The target is a DUF4288 domain-containing protein from unclassified Methylococcaceae.

Target sequence: MVKHSEMLKIDGTYQIISAEAPVQLDNPVCDIDRETARQNALADAREDWGSDYSMVQYVLNKDMDAYDDICAMEKSAVYLEVLNEASSAWYPDFSMVKYSLEKDLEAYKDVQ

Starting nanobody, numbered sequentially along the chain: QVQLVESGGGLVQAGGSLRLSCAASRSNRRFYLMGWYRQAPGKQRELVADITSDGITNYADSVKGRFTIARDNAKNTAYLQMNSLKPEDTAVYYCNAPVSPNAEAELWGQGTQVTVSS

Modelled complex:
């Protein structure tokens, strides 16, 4: 998780590659508290479904189930990288964020 | 409320072409999958083609090589280009989009009639 940007081993030797502090990726989903995330997902569902309150609640419940699943996953460096891309495309549609995250993580595993 | 609206159906001679459109109403929510189903009188509704938001397509065997599905994510619209039409392609064509990847709920359009004469 923590990157040491001062030195890197290349061809059996250590080299100074950057003076910049390590940059850790934020978690664009789980660093936002659940109730705030829920309000964002609710507003999104209302935009699609308006006064169809049953559909609003149905979609919101699916999104919050996905939020919980996303935030229960192991938060590796590749997870954070892929999650940031998925969230940029789909936030606050957590069902789609989860779908995109899982698909791309599986593709990453398949090419290792 | 988000809705799916089909257009482009009609009557065409065998060997002809039609292009169907399915426009989702204005919404910030994109669909991960949009597709076309068809139903001839007395038959079950069957998948014709679908396409993911990433552009991955799937076709029924009966239409491969003749039909092409595409989508315009910015317009939230799916298109079905139907070439080399046969009388057996005669059906009501329905646009479909699941609400989300893990949801059972789906949106259906009202359908558009395609009739292919000999």
């Amino acid at each position: 998780m923590v990157k040491h940007s001062e030195m890197l081993k290349i061809d059996g030797t250590y080299q100074i590659i950057s003076a910049e502090a390590p940059v850790q990726l934020d978690n664009p989903v789980c660093d936002i508290d659940r109730e705030t995330a829920r309000q964002n997902a609710l507003a999104d569902a209302r935009e699609d479904w308006g006064s169809d309150y049953s559909m609003v609640q149905y979609v919101l419940n699916k999104d919050m189930d996905a939020y919980d699943d996303i935030c229960a996953m192991e938060k590796s460096a590749v997870y954070l990288e892929v999650l940031n891309e998925a969230s940029s495309a789909w936030y606050p549609d957590f069902s789609m964020v989860k779908y995109s995250l899982e698909k791309d993580l599986e593709a990453y595993k398949d090419v290792q | 409320q988000v809705q799916l609206v089909e257009s482009g159906g009609g009557l065409v001679q065998a060997g002809g072409s039609l292009r169907l459109s399915c426009a989702a109403s204005r919404s910030n929510r994109r669909f991960y999958l949009m597709g076309w189903y068809r139903q001839a009188p007395g038959k079950q509704r069957e998948l014709v083609a679908d396409i993911t938001s990433d552009g991955i397509t799937n076709y029924a065997d009966s239409v491969k090589g003749r039909f092409t599905i595409a989508r315009d994510n910015a317009k939230n619209t799916a298109y079905l280009q139907m070439n080399s039409l046969k009388p057996e392609d005669t059906a009501v064509y329905y646009c479909n989009a699941p609400v989300s990847p893990n949801a059972e709920a789906e949106l259906w359009g009202q359908g558009t009639q395609v009739t292919v004469s000999s």

All structures and binding effects here are computed, not measured.

Is the Ser53Gly, Ala105Pro mutant predicted to bind less well than the starting nanobody, our first parent? Ser53 in CDR2 rests on the target's Trp90, and Ala105 in CDR3 lies against target Tyr58, with a backbone hydrogen bond to it. Yes, predicted binding is weaker. Gly53 makes no steady contact, while Pro105 packs against target Met55 and Tyr58 without the hydrogen bond. Proline has no backbone NH to donate, which may contribute, but either substitution could be responsible.

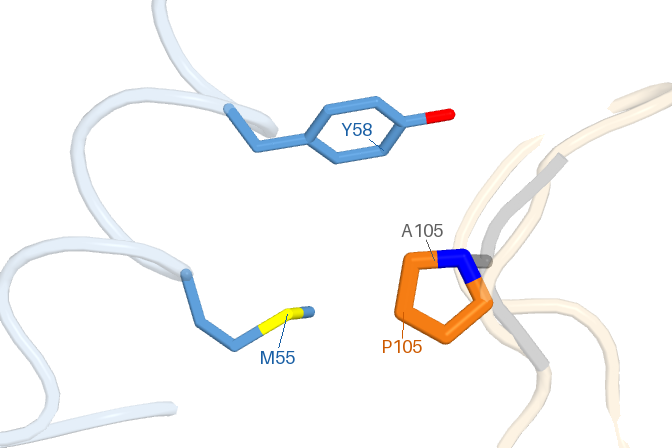
Ala105Pro beside target Met55 and Tyr58, with the old side chain in gray, the new one in orange and target residues in blue. Dashes in these pictures mark polar contacts in a single prediction; the text goes by what most predictions agree on, which may be fewer bonds.

Does Phe31Tyr improve on the parent? Phe31 in CDR1 has no lasting contact with the target. Yes, predicted binding improves. Tyr31 lies against target Asp48 and hydrogen-bonds to it, presumably through the added hydroxyl. The pose also shifts, and the binder's Arg26 gains salt bridges to target Asp44 and Asp48. This mutant becomes the parent.

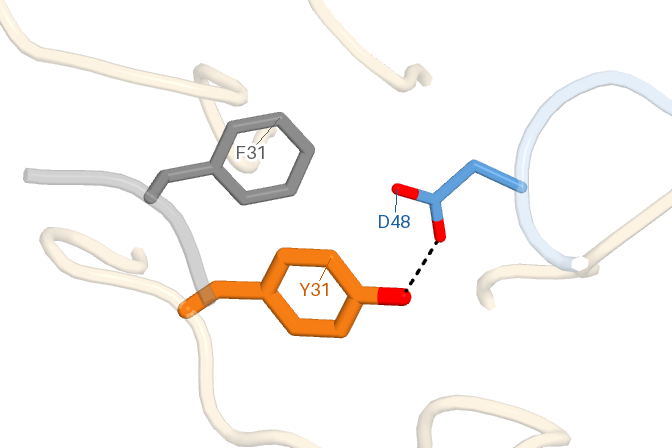
Phe31Tyr next to target Asp48.

Do Arg29Leu and Tyr32Arg help or spoil modelled binding? In CDR1, Arg29 forms salt bridges with the target's Asp44, Asp48 and Asp93, and Tyr32 rests on its Met96 and Tyr99. They are predicted to spoil it badly, leaving no reliable pose. Leucine cannot pair with carboxylates, and arginine brings charge to a largely nonpolar patch, so both are plausible causes.

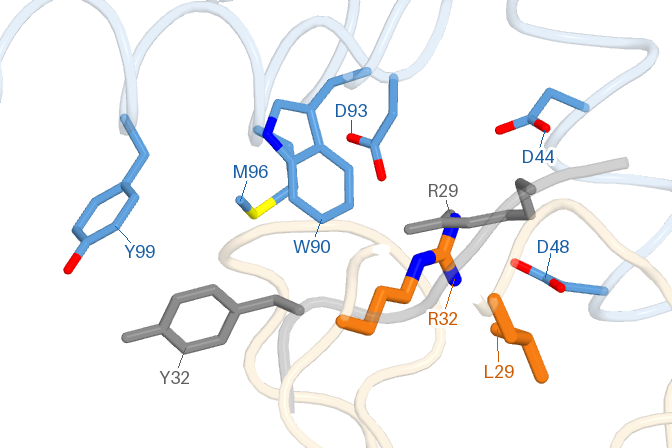
Arg29Leu and Tyr32Arg, overlaid on the parent's pose, near target Asp44, Asp48, Asp93, Met96 and Tyr99.

Are Arg30Ile, Tyr31Phe, Thr52Asp and Ser100Asn expected to impair binding? Arg30 leans on target Trp90, Tyr31 bonds to target Asp48, Thr52 in CDR2 has no steady partner, and Ser100 in CDR3 touches target Met96. Yes, modelled binding is impaired. Ile30 only grazes Trp90, Asn100 brushes target Tyr58 and Lys62, and neither Phe31 nor Asp52 holds a contact. The pose shifts and the binder's Arg26 lets go of target Asp44, so undoing the earlier tyrosine gain probably explains part of the loss.

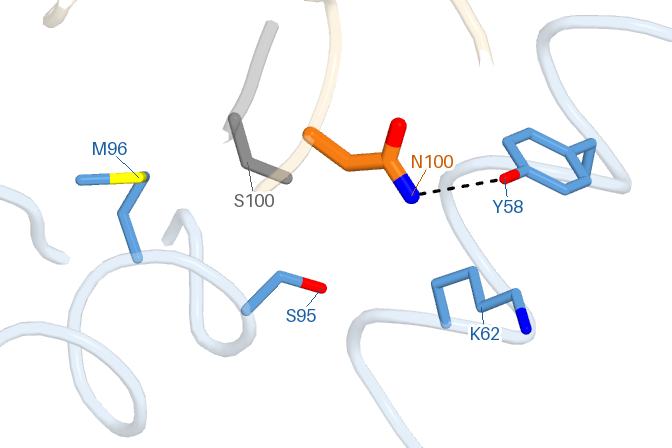
Ser100Asn with target Tyr58, Lys62, Ser95 and Met96.

Would a mutant carrying Asn28His, Tyr31His, Ser100Tyr and Pro101Asn be expected to bind less well than the parent? On the target, Asn28 hydrogen-bonds to Glu47 and Tyr31 to Asp48, while Ser100 meets Met96 and Pro101 covers Met96 and Tyr99. Yes, far less well in the prediction, with no dependable complex. Disturbing CDR1's hydrogen bonds and CDR3's packing at once may be too much, though no one substitution can be blamed.

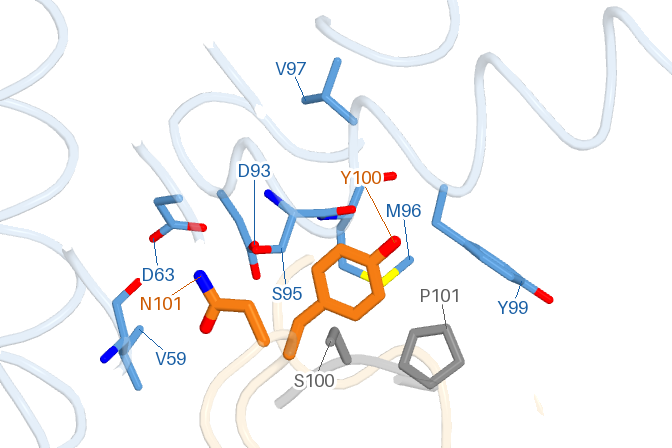
Ser100Tyr and Pro101Asn, superimposed on the parent's pose, near target Asp93, Ser95, Met96 and Tyr99.

Is computed binding better with Arg26Leu, Asn28Gln, Tyr31Ile and Ala105Pro? Arg26 in CDR1 pairs with the target's Asp44, Glu47 and Asp48, Asn28 and Tyr31 bond to that same stretch, and Ala105 now sits against target Trp49. No, predicted binding falls sharply, and the pose is uncertain. Leucine and isoleucine offer an acidic helix neither charge nor side-chain hydrogen bonds, a likely part of the problem.

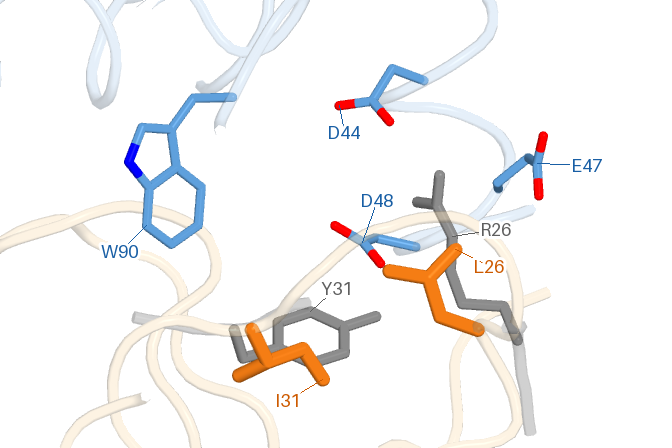
Arg26Leu and Tyr31Ile, placed on the parent's pose, with target Asp44, Glu47, Asp48 and Trp90.

Do Tyr32Asp and Ser100Asn tend to strengthen or weaken predicted binding? Both original residues touch target Met96, and Tyr32 also reaches target Tyr99. Computed binding weakens greatly, and no convincing pose emerges. Asn100 appeared earlier in a mutant that still docked, so suspicion falls on Asp32, which trades a broad ring for a small negative group facing an already acidic protein.

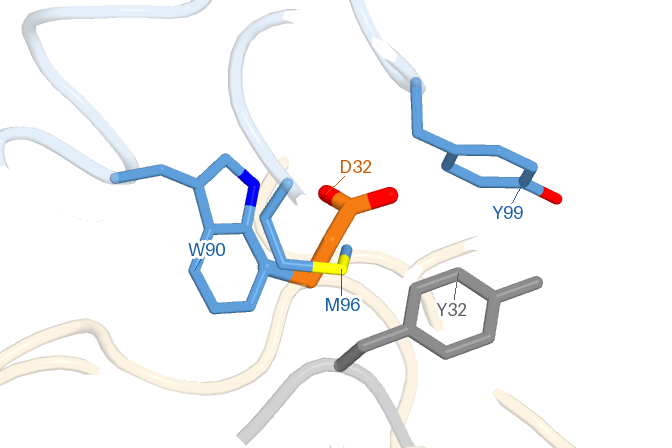
Tyr32Asp beside target Trp90, Met96 and Tyr99.

Do Leu33Ala and Val99Arg harm modelled binding? Leu33 in CDR1 makes no steady contact, and Val99 in CDR3 packs against target Trp49. No, they are predicted to improve it. Ala33 also stays out of contact, but Arg99 forms salt bridges with the target's Asp44, Asp48, Asp63 and Asp93 and lies against its Val59. A long, positive side chain suits this acidic cluster and probably drives the gain, although it is not tested alone. Both substitutions pass into the new parent.

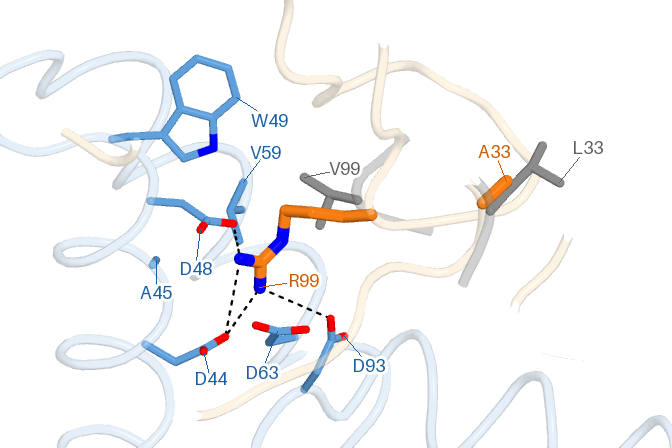
Val99Arg and Leu33Ala, with target Asp44, Asp48, Trp49, Val59, Asp63 and Asp93.

Would the Tyr31Ser mutant be expected to bind more weakly than this parent? Tyr31 both packs against target Asp48 and hydrogen-bonds to it. Yes, predicted binding is much weaker, with no trustworthy pose. Serine keeps a hydroxyl but is short, whereas phenylalanine has the ring without the hydroxyl. Tyrosine outperforms each, suggesting that the site needs both bulk and a donor that can reach.

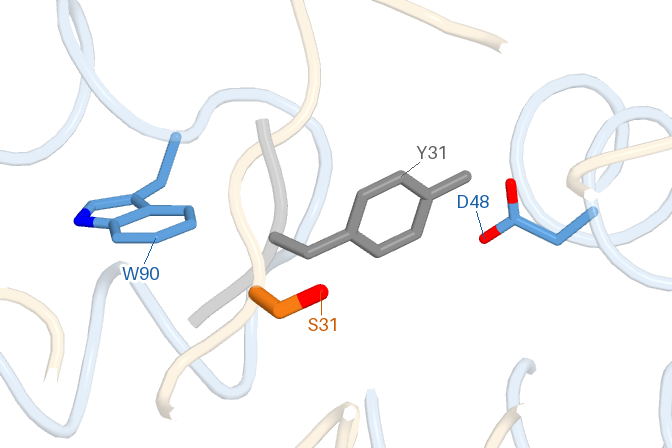
Tyr31Ser near target Asp48 and Trp90.

Compared with the parent, do Asp54Asn and Leu107Asp improve predicted binding? Asp54 in CDR2 forms a salt bridge with target Lys103, and Leu107 in CDR3 rests on target Trp49. No, modelled binding declines steeply, and the binder cannot be placed with confidence. Asn54 gives up a charge pair, while Asp107 would put a carboxylate by a tryptophan and close to target Asp48. Either could be costly.

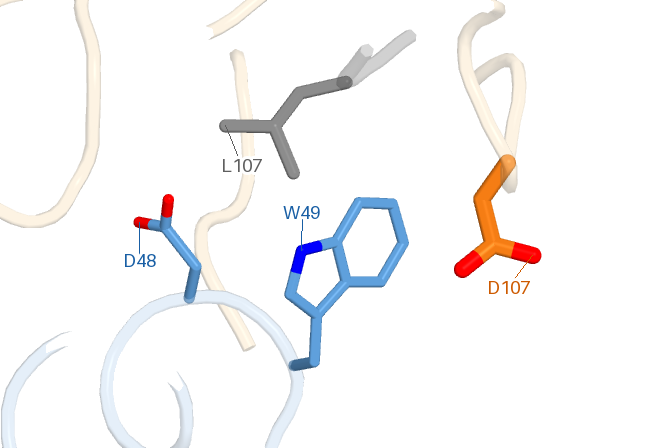
Leu107Asp, overlaid on the parent's pose, beside target Asp48 and Trp49.

What do Asn28Asp, Pro98Lys, Ser100Thr and Glu106Gln do to computed binding? Asn28 hydrogen-bonds to target Glu47. In CDR3, Pro98 has no steady partner, Ser100 now just grazes target Met96, and Glu106 brushes target Trp49. Together the substitutions improve predicted binding. Thr100 packs against Met96, perhaps thanks to its extra methyl, while Asp28 and Lys98 hold no contact and Gln106 remains marginal. The binder's Asn102 also gains a hydrogen bond to target Tyr58. A more positive CDR3 may help too, but the credit cannot be divided. The whole set is carried forward.

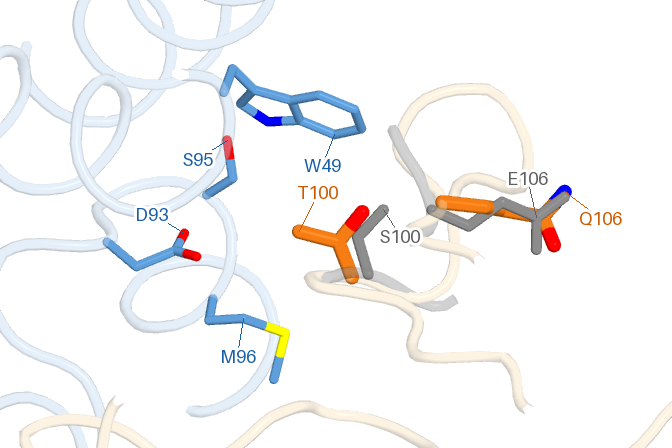
Ser100Thr and Glu106Gln with target Trp49, Asp93, Ser95 and Met96.

Do Tyr32Phe, Asn102Arg, Glu104Gly and Gln106Glu impair modelled binding? Tyr32 lies on the target's Met96 and Tyr99, Asn102 and Glu104 in CDR3 hydrogen-bond to its Tyr58, and Gln106 skims its Trp49. No, predicted binding is about the same, and the parent stays. Phe32 keeps the Met96 contact, Arg102 finds no steady partner, and Gly104 and Glu106 touch only lightly. A ring seems sufficient at position 32, and the bonds to Tyr58 look dispensable, unless opposing effects cancel.

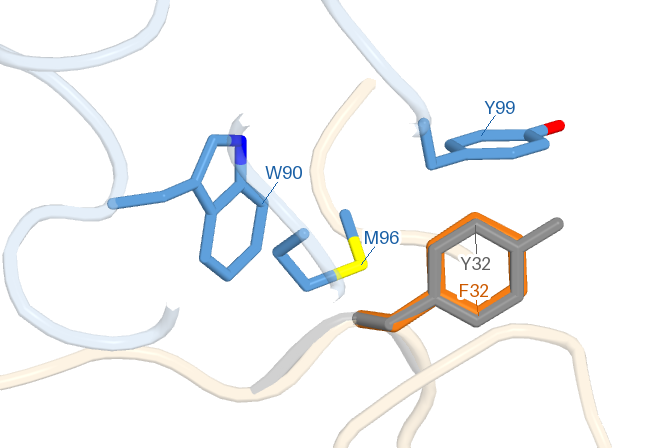
Tyr32Phe near target Trp90, Met96 and Tyr99.

Is the Arg30Ile, Leu107Arg mutant predicted to bind less well than the parent? Arg30 packs against the target's Trp90, and Leu107 against its Asp48 and Trp49. Yes, it is expected to bind less well. Ile30 still meets Trp90, and Arg107 keeps Trp49 while adding a hydrogen bond to the Asp48 backbone. The binder's Asn102 loses its bond to target Tyr58, but the contacts do not clearly explain the decline.

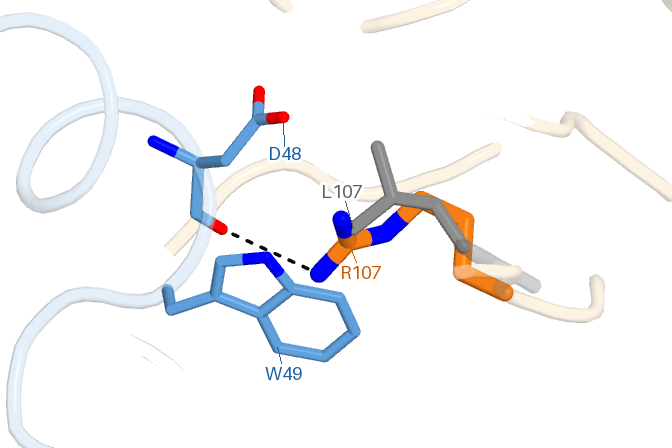
Leu107Arg beside target Asp48 and Trp49.

Does Arg26Val give better computed binding than the parent? Arg26 forms salt bridges with target Asp44 and Asp48, hydrogen-bonds to the Asp44 backbone and lies along target Glu47. No, predicted binding drops heavily. Val26 merely brushes Glu47, and a regained salt bridge from the binder's Arg29 to Asp48 does not compensate. Valine lacks both the charge and the reach that this site appears to need.

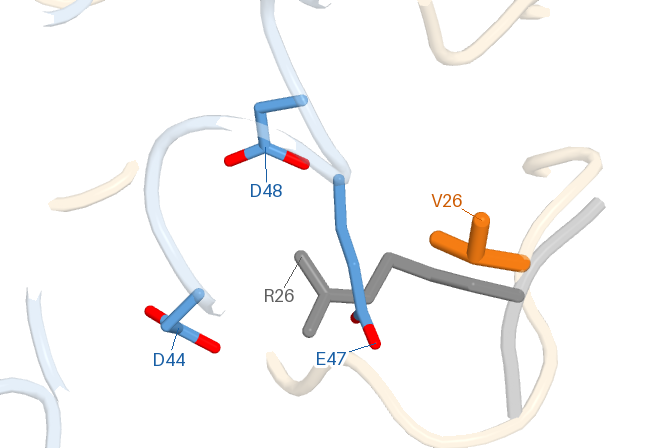
Arg26Val with target Asp44, Glu47 and Asp48.

Do Arg29Tyr, Tyr31Phe, Asp54Glu and Pro101Leu help or hurt? On the target, Arg29 pairs with Asp44 and Asp93, Tyr31 bonds to Asp48, Asp54 now only skims Lys103, and Pro101 rests on Tyr99. The substitutions hurt predicted binding severely, and no credible pose remains. Losing Arg29's charge along with Tyr31's hydroxyl is a likely cause, though the other substitutions may contribute.

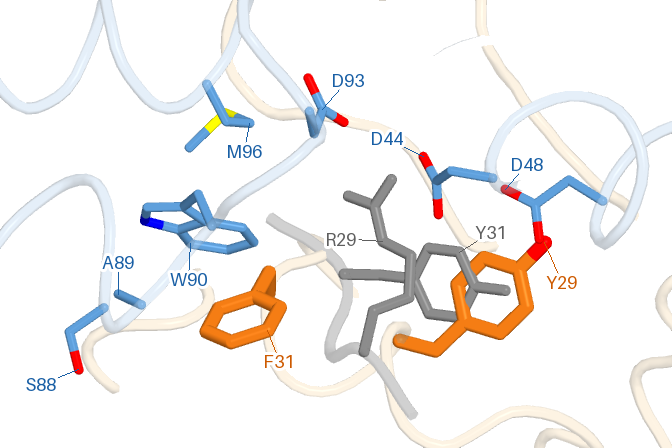
Arg29Tyr and Tyr31Phe, superimposed on the parent's pose, near target Asp44, Asp48, Trp90 and Asp93.

Are Asp28Asn, Tyr31Phe, Arg99Val and Asn102Ser predicted to impair binding? Asp28 has no steady contact, Tyr31 bonds to target Asp48, Arg99 engages the target's aspartate cluster, and Asn102 bonds to target Tyr58. Yes, modelled binding is greatly impaired. Asn28 stays unengaged and Ser102 keeps the Tyr58 bond, but Phe31 only grazes target Asp48 and Trp90, and Val99 returns to target Trp49. The lost hydroxyl and salt bridges probably account for most of the decline.

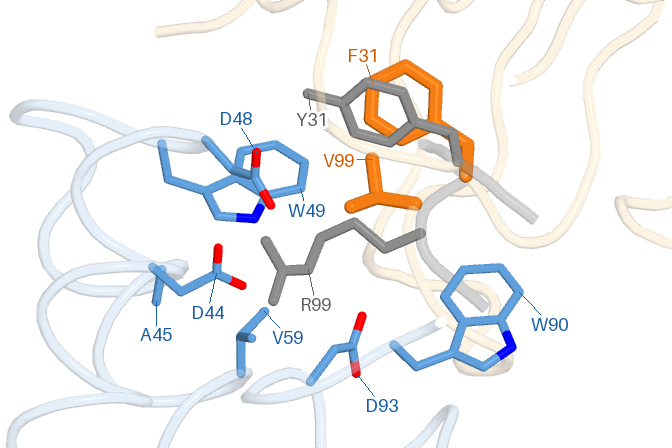
Arg99Val and Tyr31Phe with target Asp44, Asp48, Trp49, Trp90 and Asp93.

The best design overall carries Asn28Asp, Phe31Tyr, Leu33Ala, Pro98Lys, Val99Arg, Ser100Thr and Glu106Gln. It has a confidently modelled interface and is predicted to bind far better than the starting nanobody.

Final sequence: QVQLVESGGGLVQAGGSLRLSCAASRSDRRYYAMGWYRQAPGKQRELVADITSDGITNYADSVKGRFTIARDNAKNTAYLQMNSLKPEDTAVYYCNAKRTPNAEAQLWGQGTQVTVSS

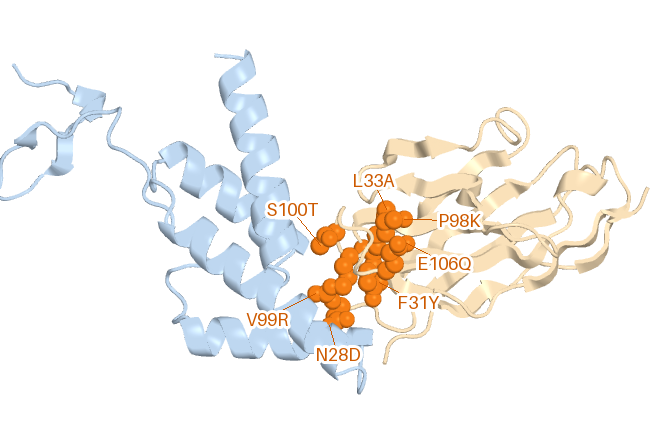
The final complex, with the target in pale blue, the binder in pale orange and side chains that differ from the start as orange spheres.

The predictions favor long, positive side chains aimed at the target's Asp44, Asp48, Asp63 and Asp93, supplied here by the binder's Arg26, Arg29 and Arg99, together with Tyr31 bonding to Asp48. Single substitutions support Arg26 and Tyr31 most directly. Around this core, the favored binder has an aromatic ring at position 32 and Thr100 against target Met96, Pro101 on target Tyr99, Arg30 on target Trp90 and Leu107 on target Trp49, although these preferences come from combined substitutions. The hydrogen bonds to target Tyr58 appear more negotiable. The changes to avoid, on these predictions, are neutralizing the core arginines, stripping the ring or hydroxyl from position 31, and placing charged residues at the packing positions 32 and 107.